Biochemist: The target is an oxidoreductase molybdopterin-binding domain-containing protein from Caldisericota, and both sequences are below.
Target sequence: MGEFKMPPGQKPSARLYPISVFGKPKEIDIDKYSVKITGLVKEEKIIPLKEILKLLKESVQFDIHCVDGWSYLGAVFSGIYPRTLFEEVSVLPEGKFVMVKNLDGYSTDLPLDFLLSDNSFLAYEIDGKPLDIANGYPLRLVVNGKYAYKDAKWVVEFEVIDEDIPGYWEKKGYSRKADVYENDRFEKK
Starting binder sequence: NLIRYYLLLVILIVRKGYSEKYAIALFEKFKAANKKQQRLYIKALENQMRKAGIDLKDVEKIQ

Modelled complex:
Amino acid sequence: MGEFKMPPGQKPSARLYPISVFGKPKEIDIDKYSVKITGLVKEEKIIPLKEILKLLKESVQFDIHCVDGWSYLGAVFSGIYPRTLFEEVSVLPEGKFVMVKNLDGYSTDLPLDFLLSDNSFLAYEIDGKPLDIANGYPLRLVVNGKYAYKDAKWVVEFEVIDEDIPGYWEKKGYSRKADVYENDRFEKK
Amino acid sequence: NLIRYYLLLVILIVRKGYSEKYAIALFEKFKAANKKQQRLYIKALENQMRKAGIDLKDVEKIQ
């Protein structure tokens, strides 16, 4: 795992630069915000943000690696592990991947076992402060060891699916694995 | 002294064979942070070092 290493082709940045394909949401109704678990599950689950915020707050140190060559190192995210939301969710046997869907229509997929691992984290704070909207307030999926296009800002749904289905950037040729330590930026032909 | 302790932590990382560039970046970020954030960064780095199998008592061996 990426223990205190500079991935190939990356340089440290003193700043985290938010990038939004569709622009940031102008306003978000926190009282109506929820996360759904859908797809290849026995029963779909809807978790209001208010309930997520009541769960025991955890913290992780994950680096943010932009595929364009800049890394924000040592970020401390606070929030919960996605596996906590999957408690008492019965995933069907064919459920192998998850499509992570954002409020703005952006999506990216991940292996389900990766989403449920210690390398995925649902954050509402960064470096001791609430996330701003541009960086994913109220809820950002942050993934360790992958390029930041695998992060999901304004997460509203985890759809369990049976195969590796490309999301927004993957459809444009970016790697599905996005392993930063293997310099895995573009899908191999 | 929070700054001195964090410096020792990042020196230990380099002594364990990890990236000096990475360690420098962590320290610069730490020095720019307020004390509340510095305490958060210390706890987070200690946890990350433990996960990597680094014995934090080895900080005592640094001159």
Every structure here, and every verdict on whether a substitution helps, hurts or leaves binding alone, is computed, not measured. In the first trial, would the Y22Q/K29Q variant bind the target less well than the starting design, our first incumbent?

Structural biologist: Yes, much less well, by the prediction, so the incumbent stays. Both residues sit on the binder's helix 2. Y22 packs on the target's F4, K5, M6, D63 and L73 and hydrogen-bonds to D63. K29 packs on the target's Y72, hydrogen-bonds to the backbone of G74 and forms a salt bridge with D127. The variant's placement is too uncertain to read new contacts. Glutamine has neither tyrosine's aromatic ring nor lysine's charge, which probably matters here, though the pair can't say which loss costs more.

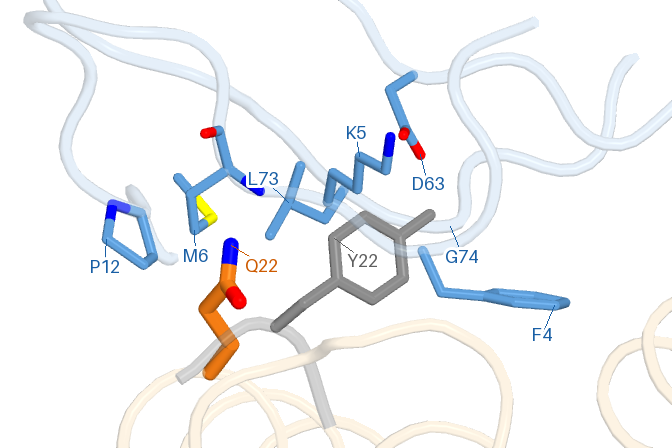
Y22Q, with the old side chain in gray, the new one in orange and the target's F4, K5, M6, P12, D63, L73 and G74 in blue, laid onto the earlier design's pose. Here and below, any dashes link polar atoms that lie close in one sampled model; a bond that most other predictions lack is treated as absent in the text.

Biochemist: Does the binder bind the target better with A44G/Q48R, both on helix 3?

Structural biologist: Yes, better, according to the prediction, and both substitutions are carried forward. A44 packs on the target's Q61 and V76; G44 keeps only a marginal contact with Q61. Q48 packs on the target's F4. R48 keeps that, adds packing and a hydrogen bond to Q61, and forms a salt bridge with D63. The new charge pairing may outweigh the packing lost at 44, but the two changes were made together.

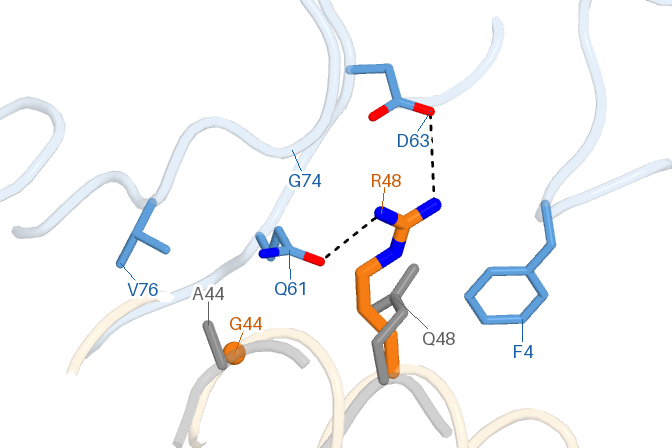
Q48R and A44G, shown with the target's F4, Q61, D63, G74 and V76.

Biochemist: Should L40F/A52L go into the affinity-maturation round? These are also helix 3 positions.

Structural biologist: No; the pair is predicted to undermine binding badly, and the incumbent stands. In the incumbent, L40 packs on the target's V76, while A52 only just reaches E3 and F4. No reliable placement emerges for the variant, so its contacts can't be compared. Both new side chains are larger, and one or both may be too bulky for the space available.

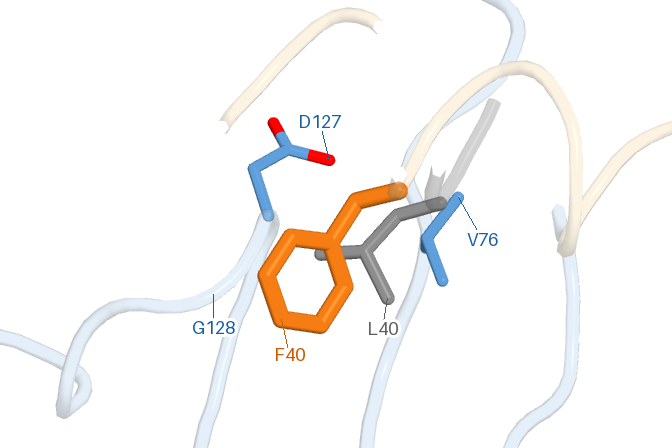
L40F, shown with the target's V76, D127 and G128.

Biochemist: Does K21E/R48N reduce binding to the target? That swaps a helix 2 lysine for an acid and replaces the new arginine.

Structural biologist: No, it is predicted to increase it, so E21 and N48 join the incumbent. E21 packs on the target's M6 and P12 just as K21 does. N48 still packs on the target's F4, but it gives up the arginine's salt bridge with D63 and now hydrogen-bonds to the backbone of Q61. The binder's own L45 backbone also gains a hydrogen bond to Q61. Those polar bonds may compensate for the lost charge pair; the contacts at 21 don't explain any gain from the glutamate.

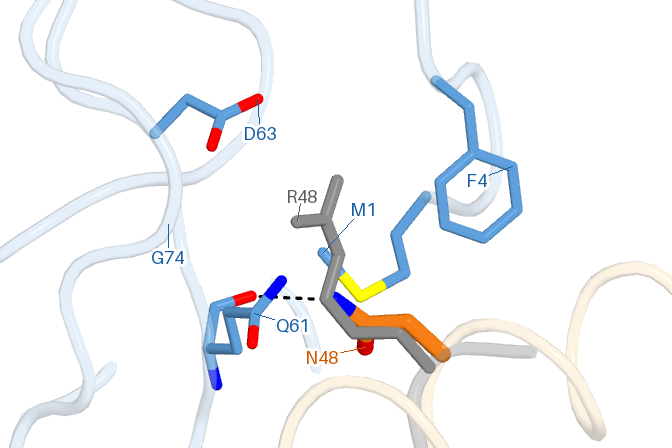
R48N, shown with the target's M1, F4, Q61, D63 and G74.

Biochemist: Would the E21D/G44R variant bind the target less well than the incumbent?

Structural biologist: Yes, far less well in the model, and neither substitution is kept. E21 packs on the target's M6 and P12, and G44 sits close to Q61 with little real contact. The variant has no dependable predicted placement. Aspartate keeps the charge on a shorter side chain, whereas arginine puts a long one where there was none. Crowding at 44 is a plausible cause, but the shortening at 21 can't be excluded.

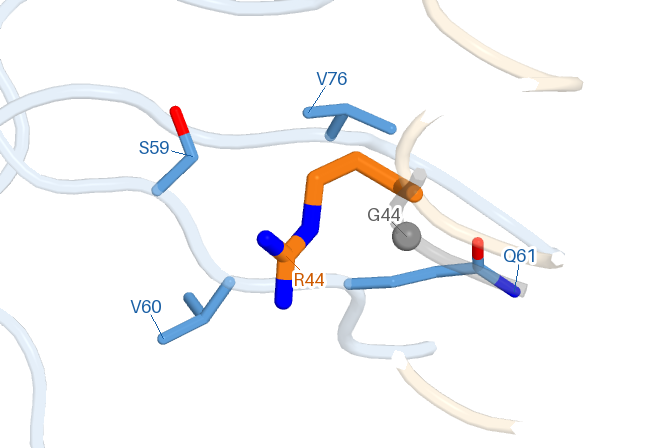
G44R, shown with the target's S59, V60, Q61 and V76.

Biochemist: Does the binder bind the target better with Q37N/K51H, two more helix 3 changes?

Structural biologist: No, much worse, the prediction says, and the incumbent is unchanged. Q37 hydrogen-bonds to the backbone of the target's D127, and K51 lies at the edge of M1 and D118. Again the variant can't be placed with confidence. Asparagine is shorter than glutamine and may not reach D127. Histidine carries less positive charge than lysine, so 51 could contribute too.

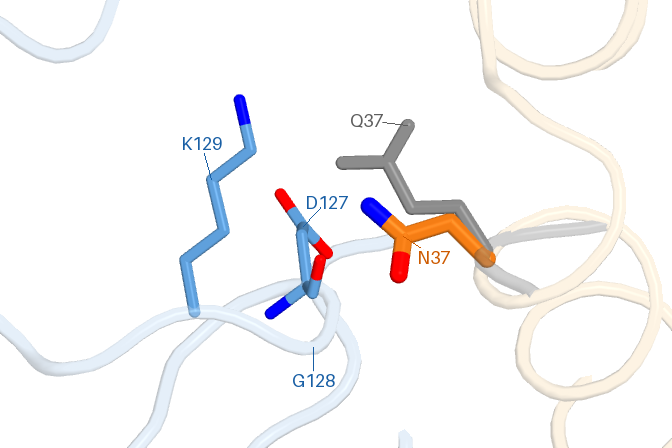
Q37N, shown with the target's D127, G128 and K129, laid onto the earlier design's pose.

Biochemist: Should Y41Q/G44A go into the affinity-maturation round? The second restores the starting alanine.

Structural biologist: No; it is predicted to weaken binding, so Y41 and G44 remain. Y41, on helix 3, packs on the target's V76 and D127 and hydrogen-bonds to D127. Q41 makes only marginal contact with Q61 and V76. A44 does regain packing on Q61 and V76, yet the variant still ranks lower. Losing the aromatic ring at 41 is the likelier cause, though not an isolated one.

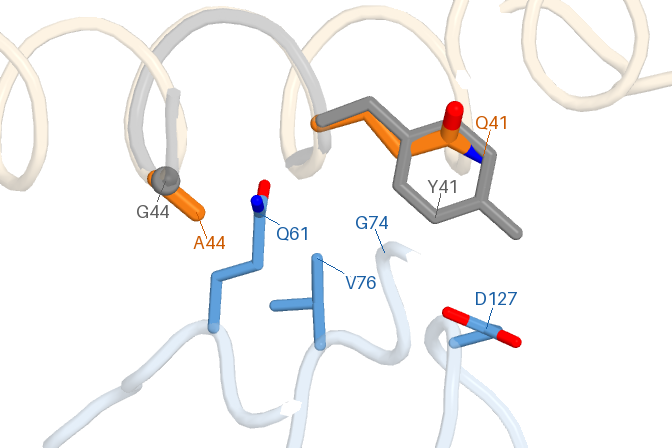
Y41Q and G44A, shown with the target's Q61, G74, V76 and D127.

Biochemist: Does S19H/K51E reduce binding to the target? S19 is in the loop before helix 2.

Structural biologist: Yes, the model expects it to, and the incumbent holds. H19 keeps S19's backbone hydrogen bond with the target's F4 and its packing on K5, and adds a hydrogen bond to the backbone of M6. So the contacts at 19 show no loss. At 51, lysine lies near the target's M1 and D118, while glutamate stays near M1 only. An acid facing the acidic D118 is a poor match, which may account for the decline.

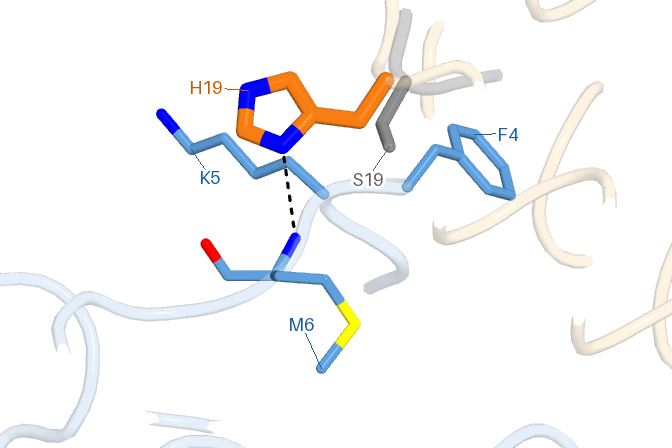
S19H, shown with the target's F4, K5 and M6.

Biochemist: Would the G44Q/N48Y variant bind the target less well than the incumbent?

Structural biologist: Yes, far less well, as predicted, and both are dropped. Q44 packs on the target's V76, and Y48 packs on E3, F4 and Q61, so there is more packing than before. But N48's hydrogen bond to the backbone of Q61 disappears, as do L45's backbone bond to Q61 and K29's hydrogen bond to Y72. Added bulk on helix 3 may be gained at the expense of those polar contacts.

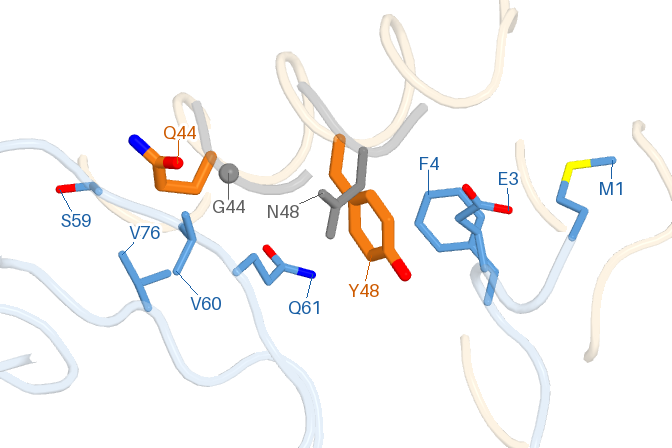
N48Y and G44Q, shown with the target's M1, E3, F4, S59, V60, Q61 and V76.

Biochemist: Does the binder bind the target better with K29Q/I54A? I54 is in the loop after helix 3.

Structural biologist: No, far worse in the prediction, so K29 and I54 stay. K29 now hydrogen-bonds to the target's Y72, packs on G74 and forms a salt bridge with D127. Q29 has only a hydrogen bond to the backbone of L73. I54 makes slight contact with F4, and A54 makes none. Loss of the charge pair with D127 is the likeliest reason, since I54 had little to lose at the interface.

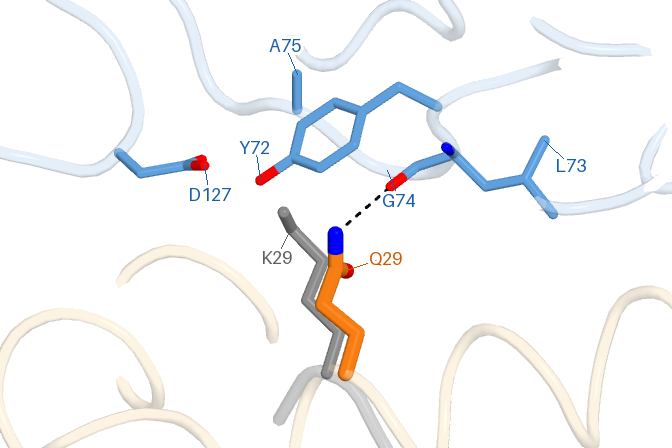
K29Q, shown with the target's Y72, L73, G74, A75 and D127.

Biochemist: Should A33G/D55N go into the affinity-maturation round? Both are loop positions.

Structural biologist: Yes; the pair is predicted to boost binding, and G33 and N55 are carried forward. Neither position touches the target before or after. The one listed change elsewhere is a loss, Y41's hydrogen bond to the target's D127. The contacts therefore don't explain the improvement.

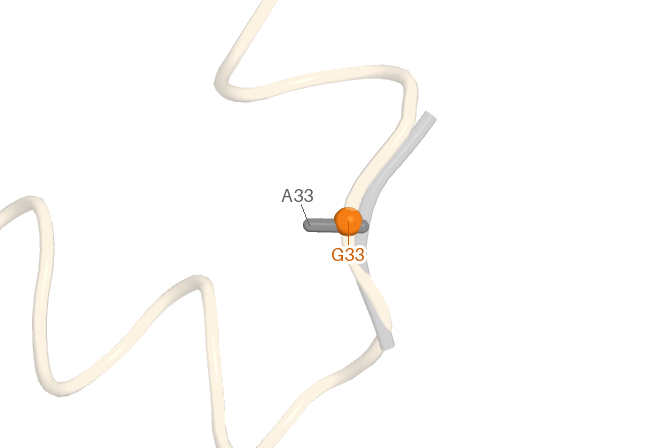
A33G, with no target residue close enough to be drawn.

Biochemist: Does L7R/N48R reduce binding to the target? L7 is on helix 1, and the second change brings the arginine back.

Structural biologist: Yes, predicted binding falls, and the incumbent keeps L7 and N48. R48 recovers its packing on the target's F4 and Q61, its hydrogen bond to Q61 and its salt bridge with D63. Against that, L45's backbone bond to Q61 is lost. Position 7 has no contact with the target either way, so the interface can't show whether L7R does harm.

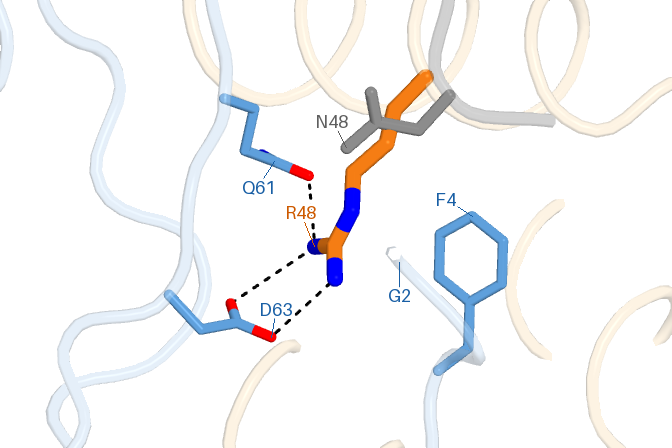
N48R, shown with the target's G2, F4, Q61 and D63.

Biochemist: Would the F27L/N48R variant bind the target less well than the incumbent? F27 is on helix 2.

Structural biologist: Yes, less well, by the computed ranking, and the incumbent remains. R48 makes the same contacts as in the previous trial, including the salt bridge with the target's D63, and L45's backbone bond to Q61 is lost again. Neither F27 nor L27 touches the target. The extra charge pair evidently doesn't guarantee a gain, but the share due to F27L is unknown.

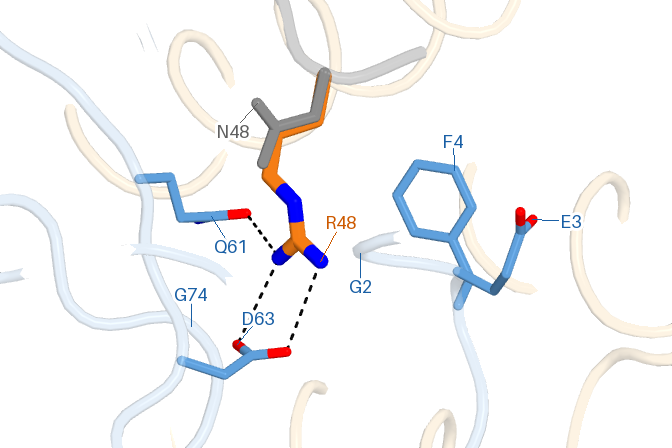
N48R, shown with the target's G2, E3, F4, Q61, D63 and G74.

Biochemist: Does the binder bind the target better with I24Q/N48R? I24 is also on helix 2.

Structural biologist: No, about the same, the model suggests, so the incumbent is retained. Position 24 has no target contact before or after. R48 now forms salt bridges with the target's E3 and D63, besides packing on F4 and Q61 and hydrogen-bonding to Q61. L45's backbone bond to Q61 goes, as does A52's packing on F4. These gains and losses may roughly cancel.

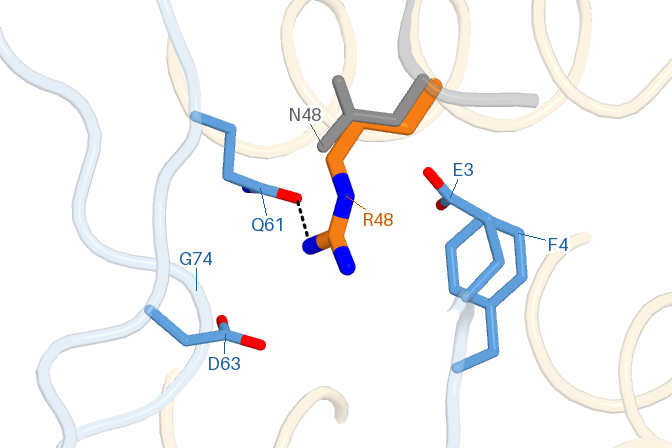
N48R, shown with the target's E3, F4, Q61, D63 and G74.

Biochemist: Should L40M/G44Q go into the affinity-maturation round?

Structural biologist: No; the pair is predicted to undermine binding, and neither is adopted. M40 packs on the target's V76, D127 and G128, where L40 packs on V76 alone, and Q44 packs on S59 and V76. However, K36 loses its hydrogen bond to the backbone of G128, and L45 loses its backbone bond to Q61. As with G44Q/N48Y, broader packing comes with fewer polar contacts, which may be the cost.

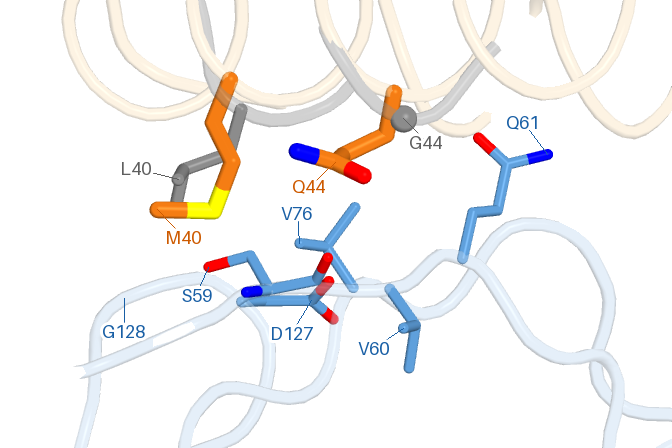
L40M and G44Q, shown with the target's S59, V60, Q61, V76, D127 and G128.

Biochemist: Which design comes out best overall?

Structural biologist: The incumbent from the A33G/D55N trial, predicted to bind far better than the start. It carries K21E, A33G, A44G, Q48N and D55N.
Final binder sequence: NLIRYYLLLVILIVRKGYSEEYAIALFEKFKAGNKKQQRLYIKGLENNMRKAGINLKDVEKIQ

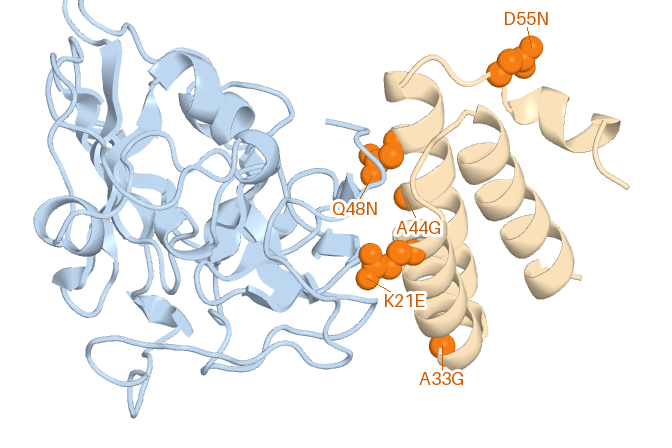
The whole final complex, with the target in pale blue, the binder in pale orange and the side chains that differ from the start as orange spheres.

Biochemist: So what does this target want from a binder?

Structural biologist: The predictions favor a lysine at 29, facing the target's D127; both variants with glutamine there rank far lower. They also favor aromatic residues at 22, against F4 and L73, and at 41, against V76 and D127, though each was tested only alongside another change. Q37 looks worth keeping for its bond to the backbone of D127, and K51 for its positive charge near D118, with the same caution.

At 40, leucine against V76 is the safe choice: phenylalanine and methionine both appear in losing pairs. At 44, glycine is favored, since alanine, glutamine and arginine all sit in variants that rank lower. At 48, a polar side chain that reaches Q61 suits the site. Asparagine is in the best design; arginine helped early on but never improved on asparagine, and tyrosine came with a large drop. Glutamate at 21 is reasonable, with aspartate doubtful.

Around F4, the binder's I13, L45 and M49 supply a greasy surface that went untested. Above all, avoid trading polar bonds and charge pairs for bulk on helix 3, and don't assume that more contacts mean better predicted binding.